Biochemist: A phenylalanine sits among aliphatic side chains on a helix of our target, a PD-(D/E)XK nuclease domain-containing protein from Chamaesiphon.

The target's sequence: MSKIGVNTGKVFEQLFDTVLPAQGYRILTKDEYSPFLVPTISGGKHLPDRVIETPDLRWLILSKKWQETAGTAEQKVPFEIIKLIDAIKNSNGKFPYAYLIIGGEGWTPKLKEAYLNGDLNEYINGTELVKVINPERFLTLINRKFL

The starting minibinder: MPSPEEEREIAEQILLQLLAAAVTTGFSDEEIRRAVRRAREAVPNEEAYRAFMFAYRFLRRIAESGEASERTELVLSAMEEEIRDGEFRELLSQ

The predicted pose of the binder on its target:
Amino acid sequence: MSKIGVNTGKVFEQLFDTVLPAQGYRILTKDEYSPFLVPTISGGKHLPDRVIETPDLRWLILSKKWQETAGTAEQKVPFEIIKLIDAIKNSNGKFPYAYLIIGGEGWTPKLKEAYLNGDLNEYINGTELVKVINPERFLTLINRKFL
Amino acid sequence: MPSPEEEREIAEQILLQLLAAAVTTGFSDEEIRRAVRRAREAVPNEEAYRAFMFAYRFLRRIAESGEASERTELVLSAMEEEIRDGEFRELLSQ
């Protein structure tokens, strides 16, 4: 098998960086948003992949979990959700909610569907603050300006 | 002959360009058709074929949800014309 393969996680990250500004969302710098991140329950700052500003001046945390082949990323989703809830709740309203974009073809199908359907809300309080979403739906929301 | 790294980079650019064309308004209809044709011409590269088909399946899923924009539909239509080309699948046999 060739060692060459398209890194779809990298491509989608570049795509989001291109289309978000085109739709009026501003991608914030670390210096802008980091003062509003409080140390997490994990003992250190949770650094998101991106923070964006909507045209109506909301600040949204974007986190990405990508798994092209079977791996451990899917096991880390519950803790990522907990860290995002913690960051949101400790932001004094600065971050009203977050998106967790999960993509790639390596996911256990039932587990990926459970995450996308919000099934963790039976086990974890505050999951309504974290919108778990696939790249297709996330791009649709960007294109319609509904983030 | 491009190196394996160059082939992967070409395929990644094809994927990015096709998806960006589908969701932004900065491309004319002619620019979209040219981008799809250019992507098709790269298909003898197996990674480019996989990138083209990945983009196609991805955009088809958006269209099947009922939420495709006019830009997405135009990119899909152009891609389907190239896929229906009787030579499309045979490009890999070169």

What am I looking at?

Structural biologist: The binder's first and third helices meet over that residue, target F12. Every structure and effect on binding here comes from computation, not experiment. Substitutions are always in the binder, and the partners they touch belong to the target.

Biochemist: What does P4→S + L16→I + F54→Y + E67→S do?

Structural biologist: Originally, P4 touches target I4, L16 meets Q14 and L15, F54 covers T8 and F12, and E67 pairs with R137 and R144. Predicted binding is weaker. Y54 adds I4, but the lost salt bridges and reduced packing at 4 and 16 may outweigh that.

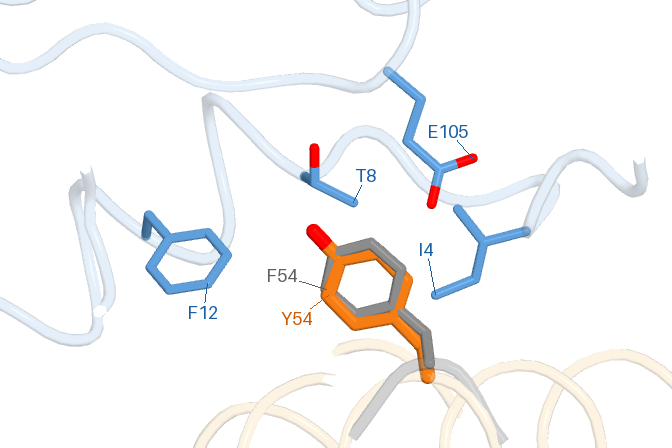
F54→Y beside target I4, T8 and F12, with the old side chain gray, the new orange and target residues blue. Only one of the repeated predictions is pictured each time, with dashes for its possible hydrogen bonds; the discussion ignores those that don't recur across predictions.

Biochemist: And R8→K + L19→V + F58→T + R61→M?

Structural biologist: R8 touches target G5, L19 and F58 share F12, and R61 pairs with E136. This mutant has far weaker predicted binding. No reliable placement emerges, perhaps because two hydrophobic side chains shrink as a charge disappears.

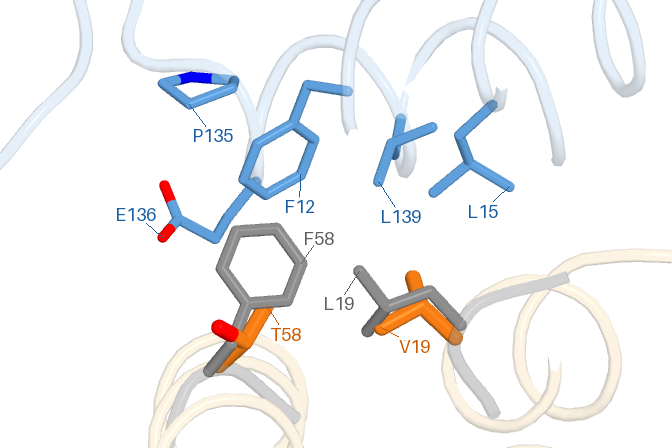
F58→T and L19→V near target F12, L15 and L139.

Biochemist: What about A51→L + R61→E, on the third helix?

Structural biologist: A51 grazes target V6, while R61 has its E136 salt bridge. Predicted binding becomes much weaker. L51 rests against V6, but E61 faces E136, suggesting repulsion between the carboxylates.

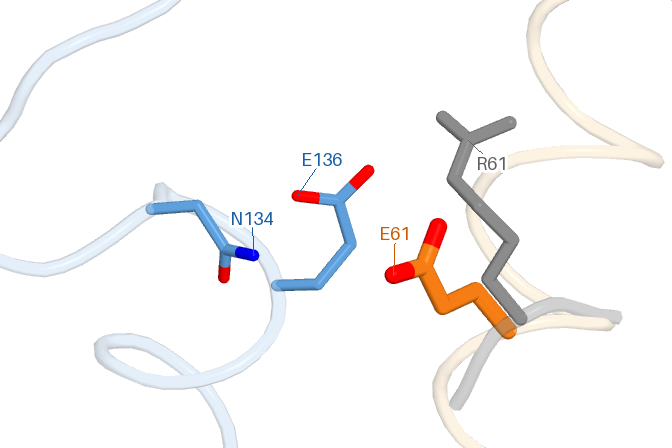
R61→E beside target N134 and E136.

Biochemist: And E12→D + L19→R, on the first?

Structural biologist: E12 pairs with target K10 and hydrogen-bonds to N7's backbone; L19 contacts target F12 and L15. Binding is predicted to be far weaker, with no dependable pose. Aspartate may fall short, and arginine brings charge into a greasy patch.

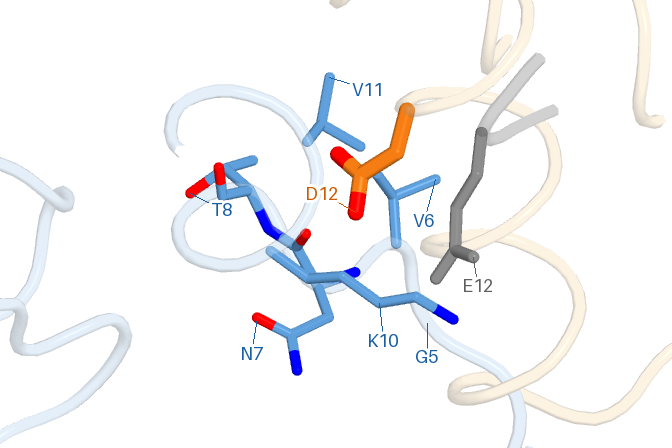
E12→D, overlaid on the earlier pose, near target N7, K10 and V11.

Biochemist: How does P4→W + L16→A + A51→I + R57→H fare?

Structural biologist: P4 meets target I4, L16 meets Q14 and L15, and A51 and R57 skim V6 and E105. Predicted binding is much weaker. The placement is uncertain, so contacts cannot explain why.

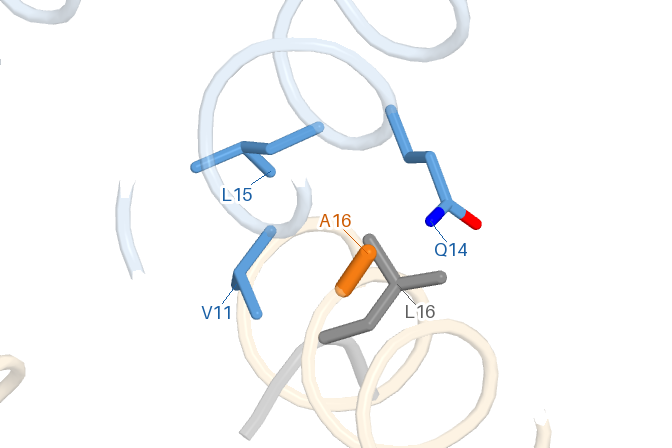
L16→A near target V11, Q14 and L15.

Biochemist: P4→E + S69→T?

Structural biologist: P4 lies against target I4, and loop residue S69 brushes N143. Predicted binding is essentially unchanged, so the starting design remains the current lead. E4 lets go while T69 settles against N143, possibly an even trade.

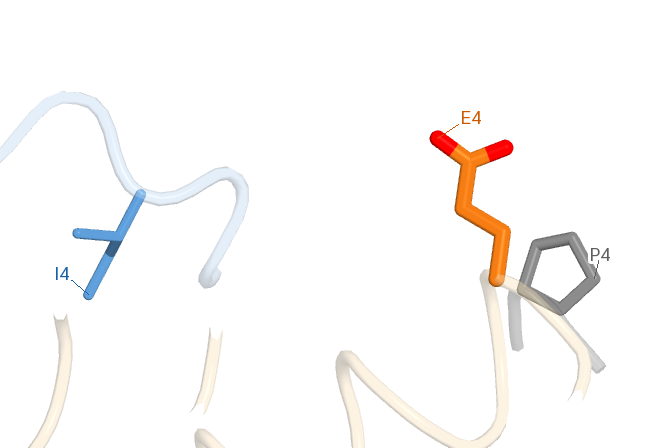
P4→E beside target I4.

Biochemist: What happens with L16→F + F54→L?

Structural biologist: L16 contacts target Q14 and L15; F54 contacts T8 and F12. Predicted binding stays about level, and neither substitution is kept. F16 retains both partners, while L54 only grazes T8. Either both positions tolerate some hydrophobic swaps, or the effects cancel.

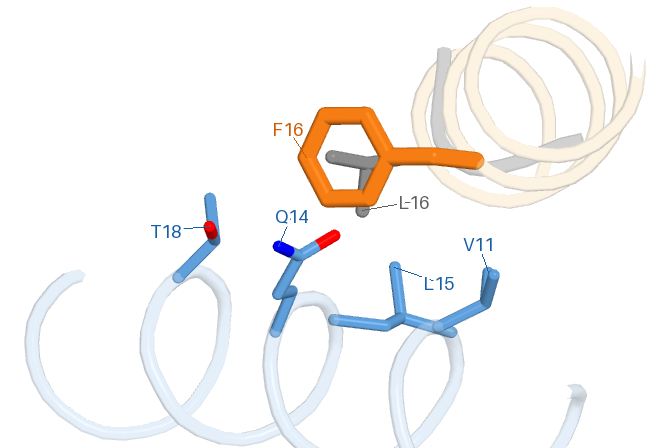
L16→F near target Q14, L15 and T18.

Biochemist: And L15→V + V23→T + F54→I + E67→Q?

Structural biologist: Binder L15 touches target V11, V23 touches V19, F54 covers T8 and F12, and E67 pairs with two arginines. The prediction is far weaker binding. V15 keeps V11 and T23 finds L139 and N143, but I54 leaves F12 and Q67 loses the salt bridges, both plausible costs.

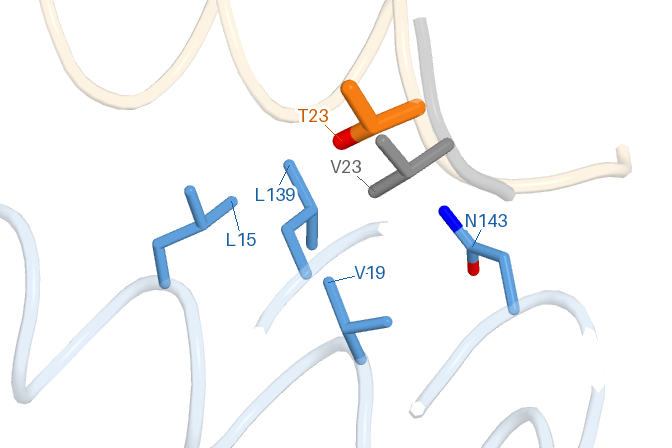
V23→T among target V19, L139 and N143.

Biochemist: How about E12→R + F58→Y?

Structural biologist: E12 pairs with target K10, and F58 nestles among F12, P135, E136 and L139. Predicted binding comes out much weaker. Y58 keeps those partners and adds hydrogen bonds to the target backbone, so suspicion falls on R12's positive charge beside K10.

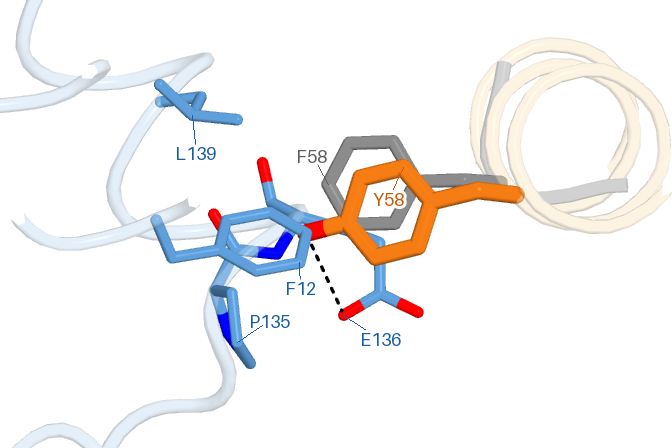
F58→Y among target F12, P135, E136 and L139.

Biochemist: R8→H + E12→Y + L19→F + A20→S?

Structural biologist: R8 meets target G5, E12 holds K10 and N7, L19 covers F12, and A20 grazes target L15. Here predicted binding is far weaker. Y12 hydrogen-bonds to Q14 and F19 adds V11, but these probably cannot replace the glutamate's interactions.

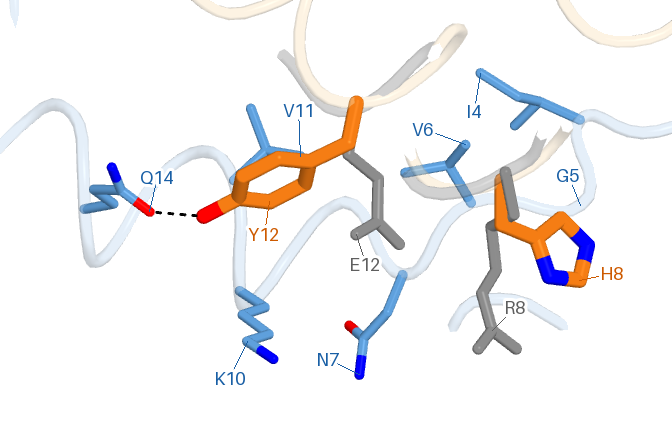
E12→Y and R8→H near target G5, K10 and Q14.

Biochemist: What of R8→K + T25→P?

Structural biologist: R8 rests on target G5, and T25, in a loop, has no consistent partner. Predicted binding is stronger, making this mutant the current lead. K8 only brushes G5 and N7, while P25 lies against A22 and Q23. Elsewhere, L16, V23 and F54 gain target V11, L15 and E105, respectively. Proline may stiffen the loop and extend the interface, though neither substitution appears alone.

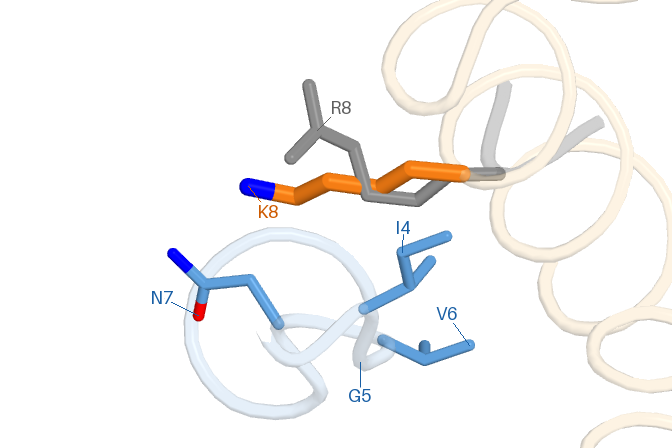
R8→K near target G5 and N7.

Biochemist: From that lead, E12→Q + L16→V + F58→D + E67→F?

Structural biologist: E12 and E67 pair with target K10 and R137, L16 spans V11, Q14 and L15, and F58 sits between F12 and L139. Much weaker binding is predicted. The binder shifts, both salt bridges vanish and D58 leaves the hydrophobic patch, which presumably suits a carboxylate poorly.

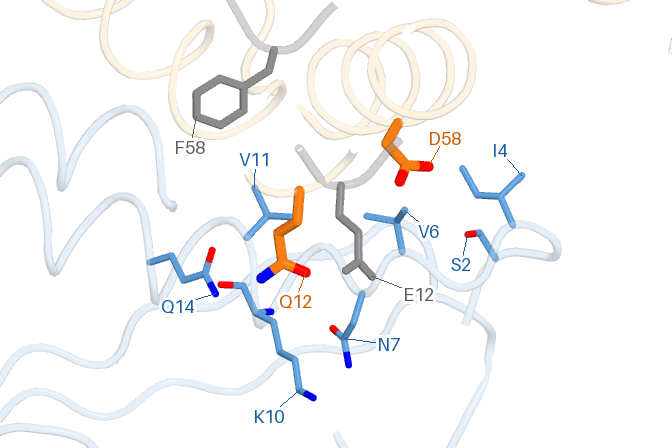
E12→Q and F58→D with target V6, K10, V11 and Q14.

Biochemist: And E7→D + K8→E + E12→D + L16→I?

Structural biologist: E7 has no regular partner, K8 skims target G5 and N7, E12 holds K10 and N7, and L16 spans V11, Q14 and L15. Predicted binding is far weaker. D12 keeps only V11, and I16 only Q14. Reach and shape seem to matter even when charge or hydrophobicity is conserved.

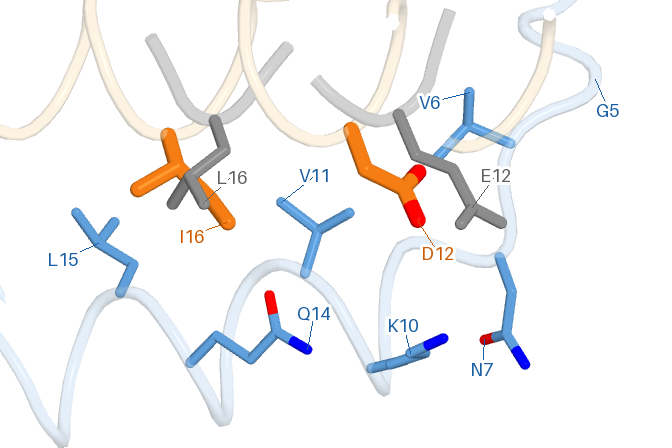
E12→D and L16→I near target K10, V11 and Q14.

Biochemist: L15→E + F54→E?

Structural biologist: Binder L15 covers target V11, and F54 touches T8, F12 and E105. Predicted binding turns much weaker, without a trustworthy pose. Burying acids against nonpolar surface is a likely penalty.

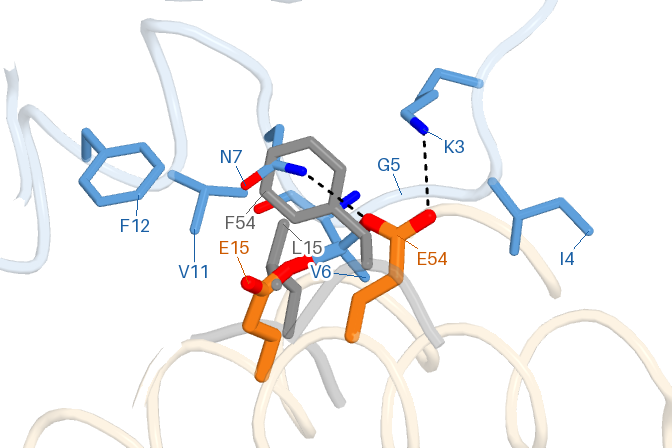
F54→E and L15→E with target V6, V11 and F12.

Biochemist: What about L15→I + L19→K + F54→K + F58→M?

Structural biologist: Binder L15 meets target V11, and the other three surround F12. The mutant's predicted binding is far weaker. It docks differently, with K19 against target E128 and the other new residues disengaged. The lysines probably disrupt the hydrophobic cluster.

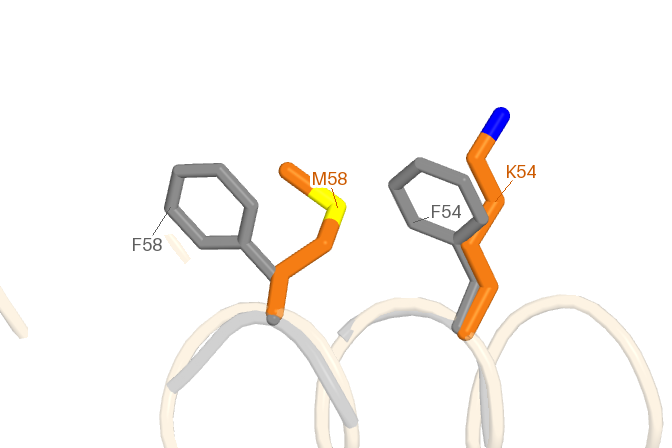
F58→M and F54→K, with the old binder overlaid on the new pose and no target residue near enough to draw.

Biochemist: And A20→I + R50→K + F54→Y + A63→K?

Structural biologist: A20 and R50 just brush target L15 and I4, F54 touches T8, F12 and E105, and A63 has no steady partner. Stronger predicted binding makes this the current lead. I20 reaches target L15 and T18, K50 hydrogen-bonds to S2 and K3's backbone, and Y54 adds I4 and a hydrogen bond to E68. K63 stays free, R61 gains a salt bridge to E105, and E12 loses its N7 bond. The added packing and polar bonds plausibly help together; Y54 also appears in an earlier mutant with weaker predicted binding, so it guarantees nothing.

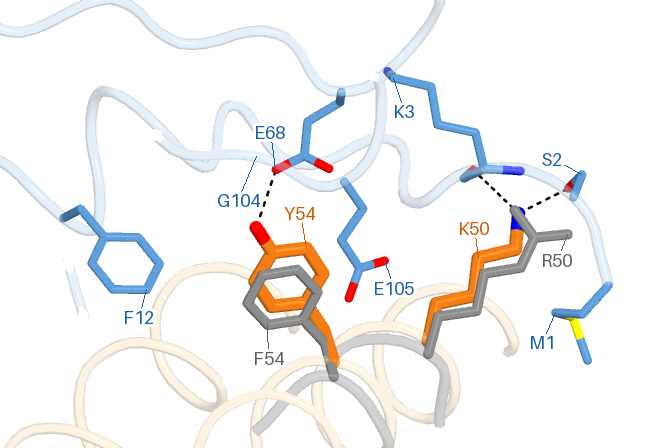
F54→Y and R50→K near target S2, K3, F12 and E68.

Biochemist: What does V23→N + E67→D do?

Structural biologist: V23 touches target L15 and L139, with a backbone hydrogen bond to N143, and E67 pairs with R137. Predicted binding is weaker. D67 pairs with both R137 and R144, and N23 bonds to N143, but N23 and I20 lose target L15, and K50 loosens its hold. That lost packing may outweigh the polar gains.

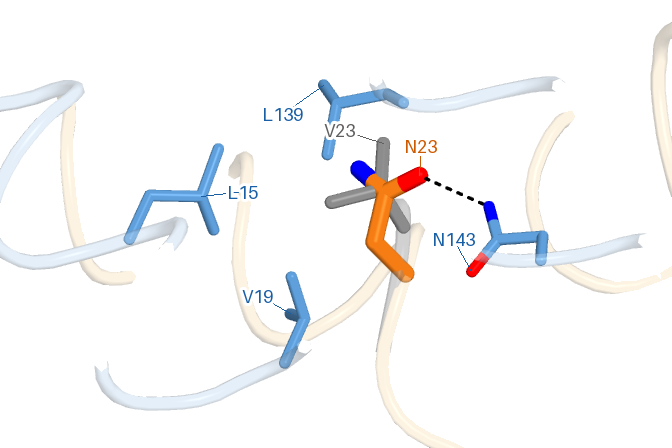
V23→N among target L15, L139 and N143.

Biochemist: Which design is best overall?

Structural biologist: The one carrying R8→K + A20→I + T25→P + R50→K + F54→Y + A63→K, with a confidently modelled interface and stronger predicted binding than the start.

Its sequence: MPSPEEEKEIAEQILLQLLIAAVTPGFSDEEIRRAVRRAREAVPNEEAYKAFMYAYRFLRRIKESGEASERTELVLSAMEEEIRDGEFRELLSQ

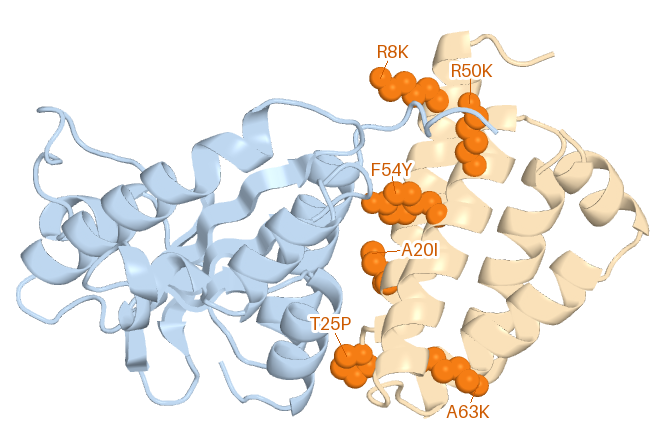
The final complex, with the target pale blue, the binder pale orange and side chains that differ from the start as orange spheres.

Biochemist: So what does this target want from a binder?

Structural biologist: The predictions favor a hydrophobic center: binder L15, L16, L19, I20 and V23 along the target helix bearing V11 and L15, with the rings of Y54 and F58 against target F12. Around it they favor complementary charges with enough reach: glutamate at 12 for target K10, arginine at 61 for E105 and E136, and an acid at 67 for R137. Binder P25 and K50 extend the edges.

Because the substitutions come in groups, individual roles remain inferences. Still, the predictions argue against putting charge in the hydrophobic center, reversing the charge at 12 or 61, shortening E12, or giving up nonpolar packing for extra polar bonds.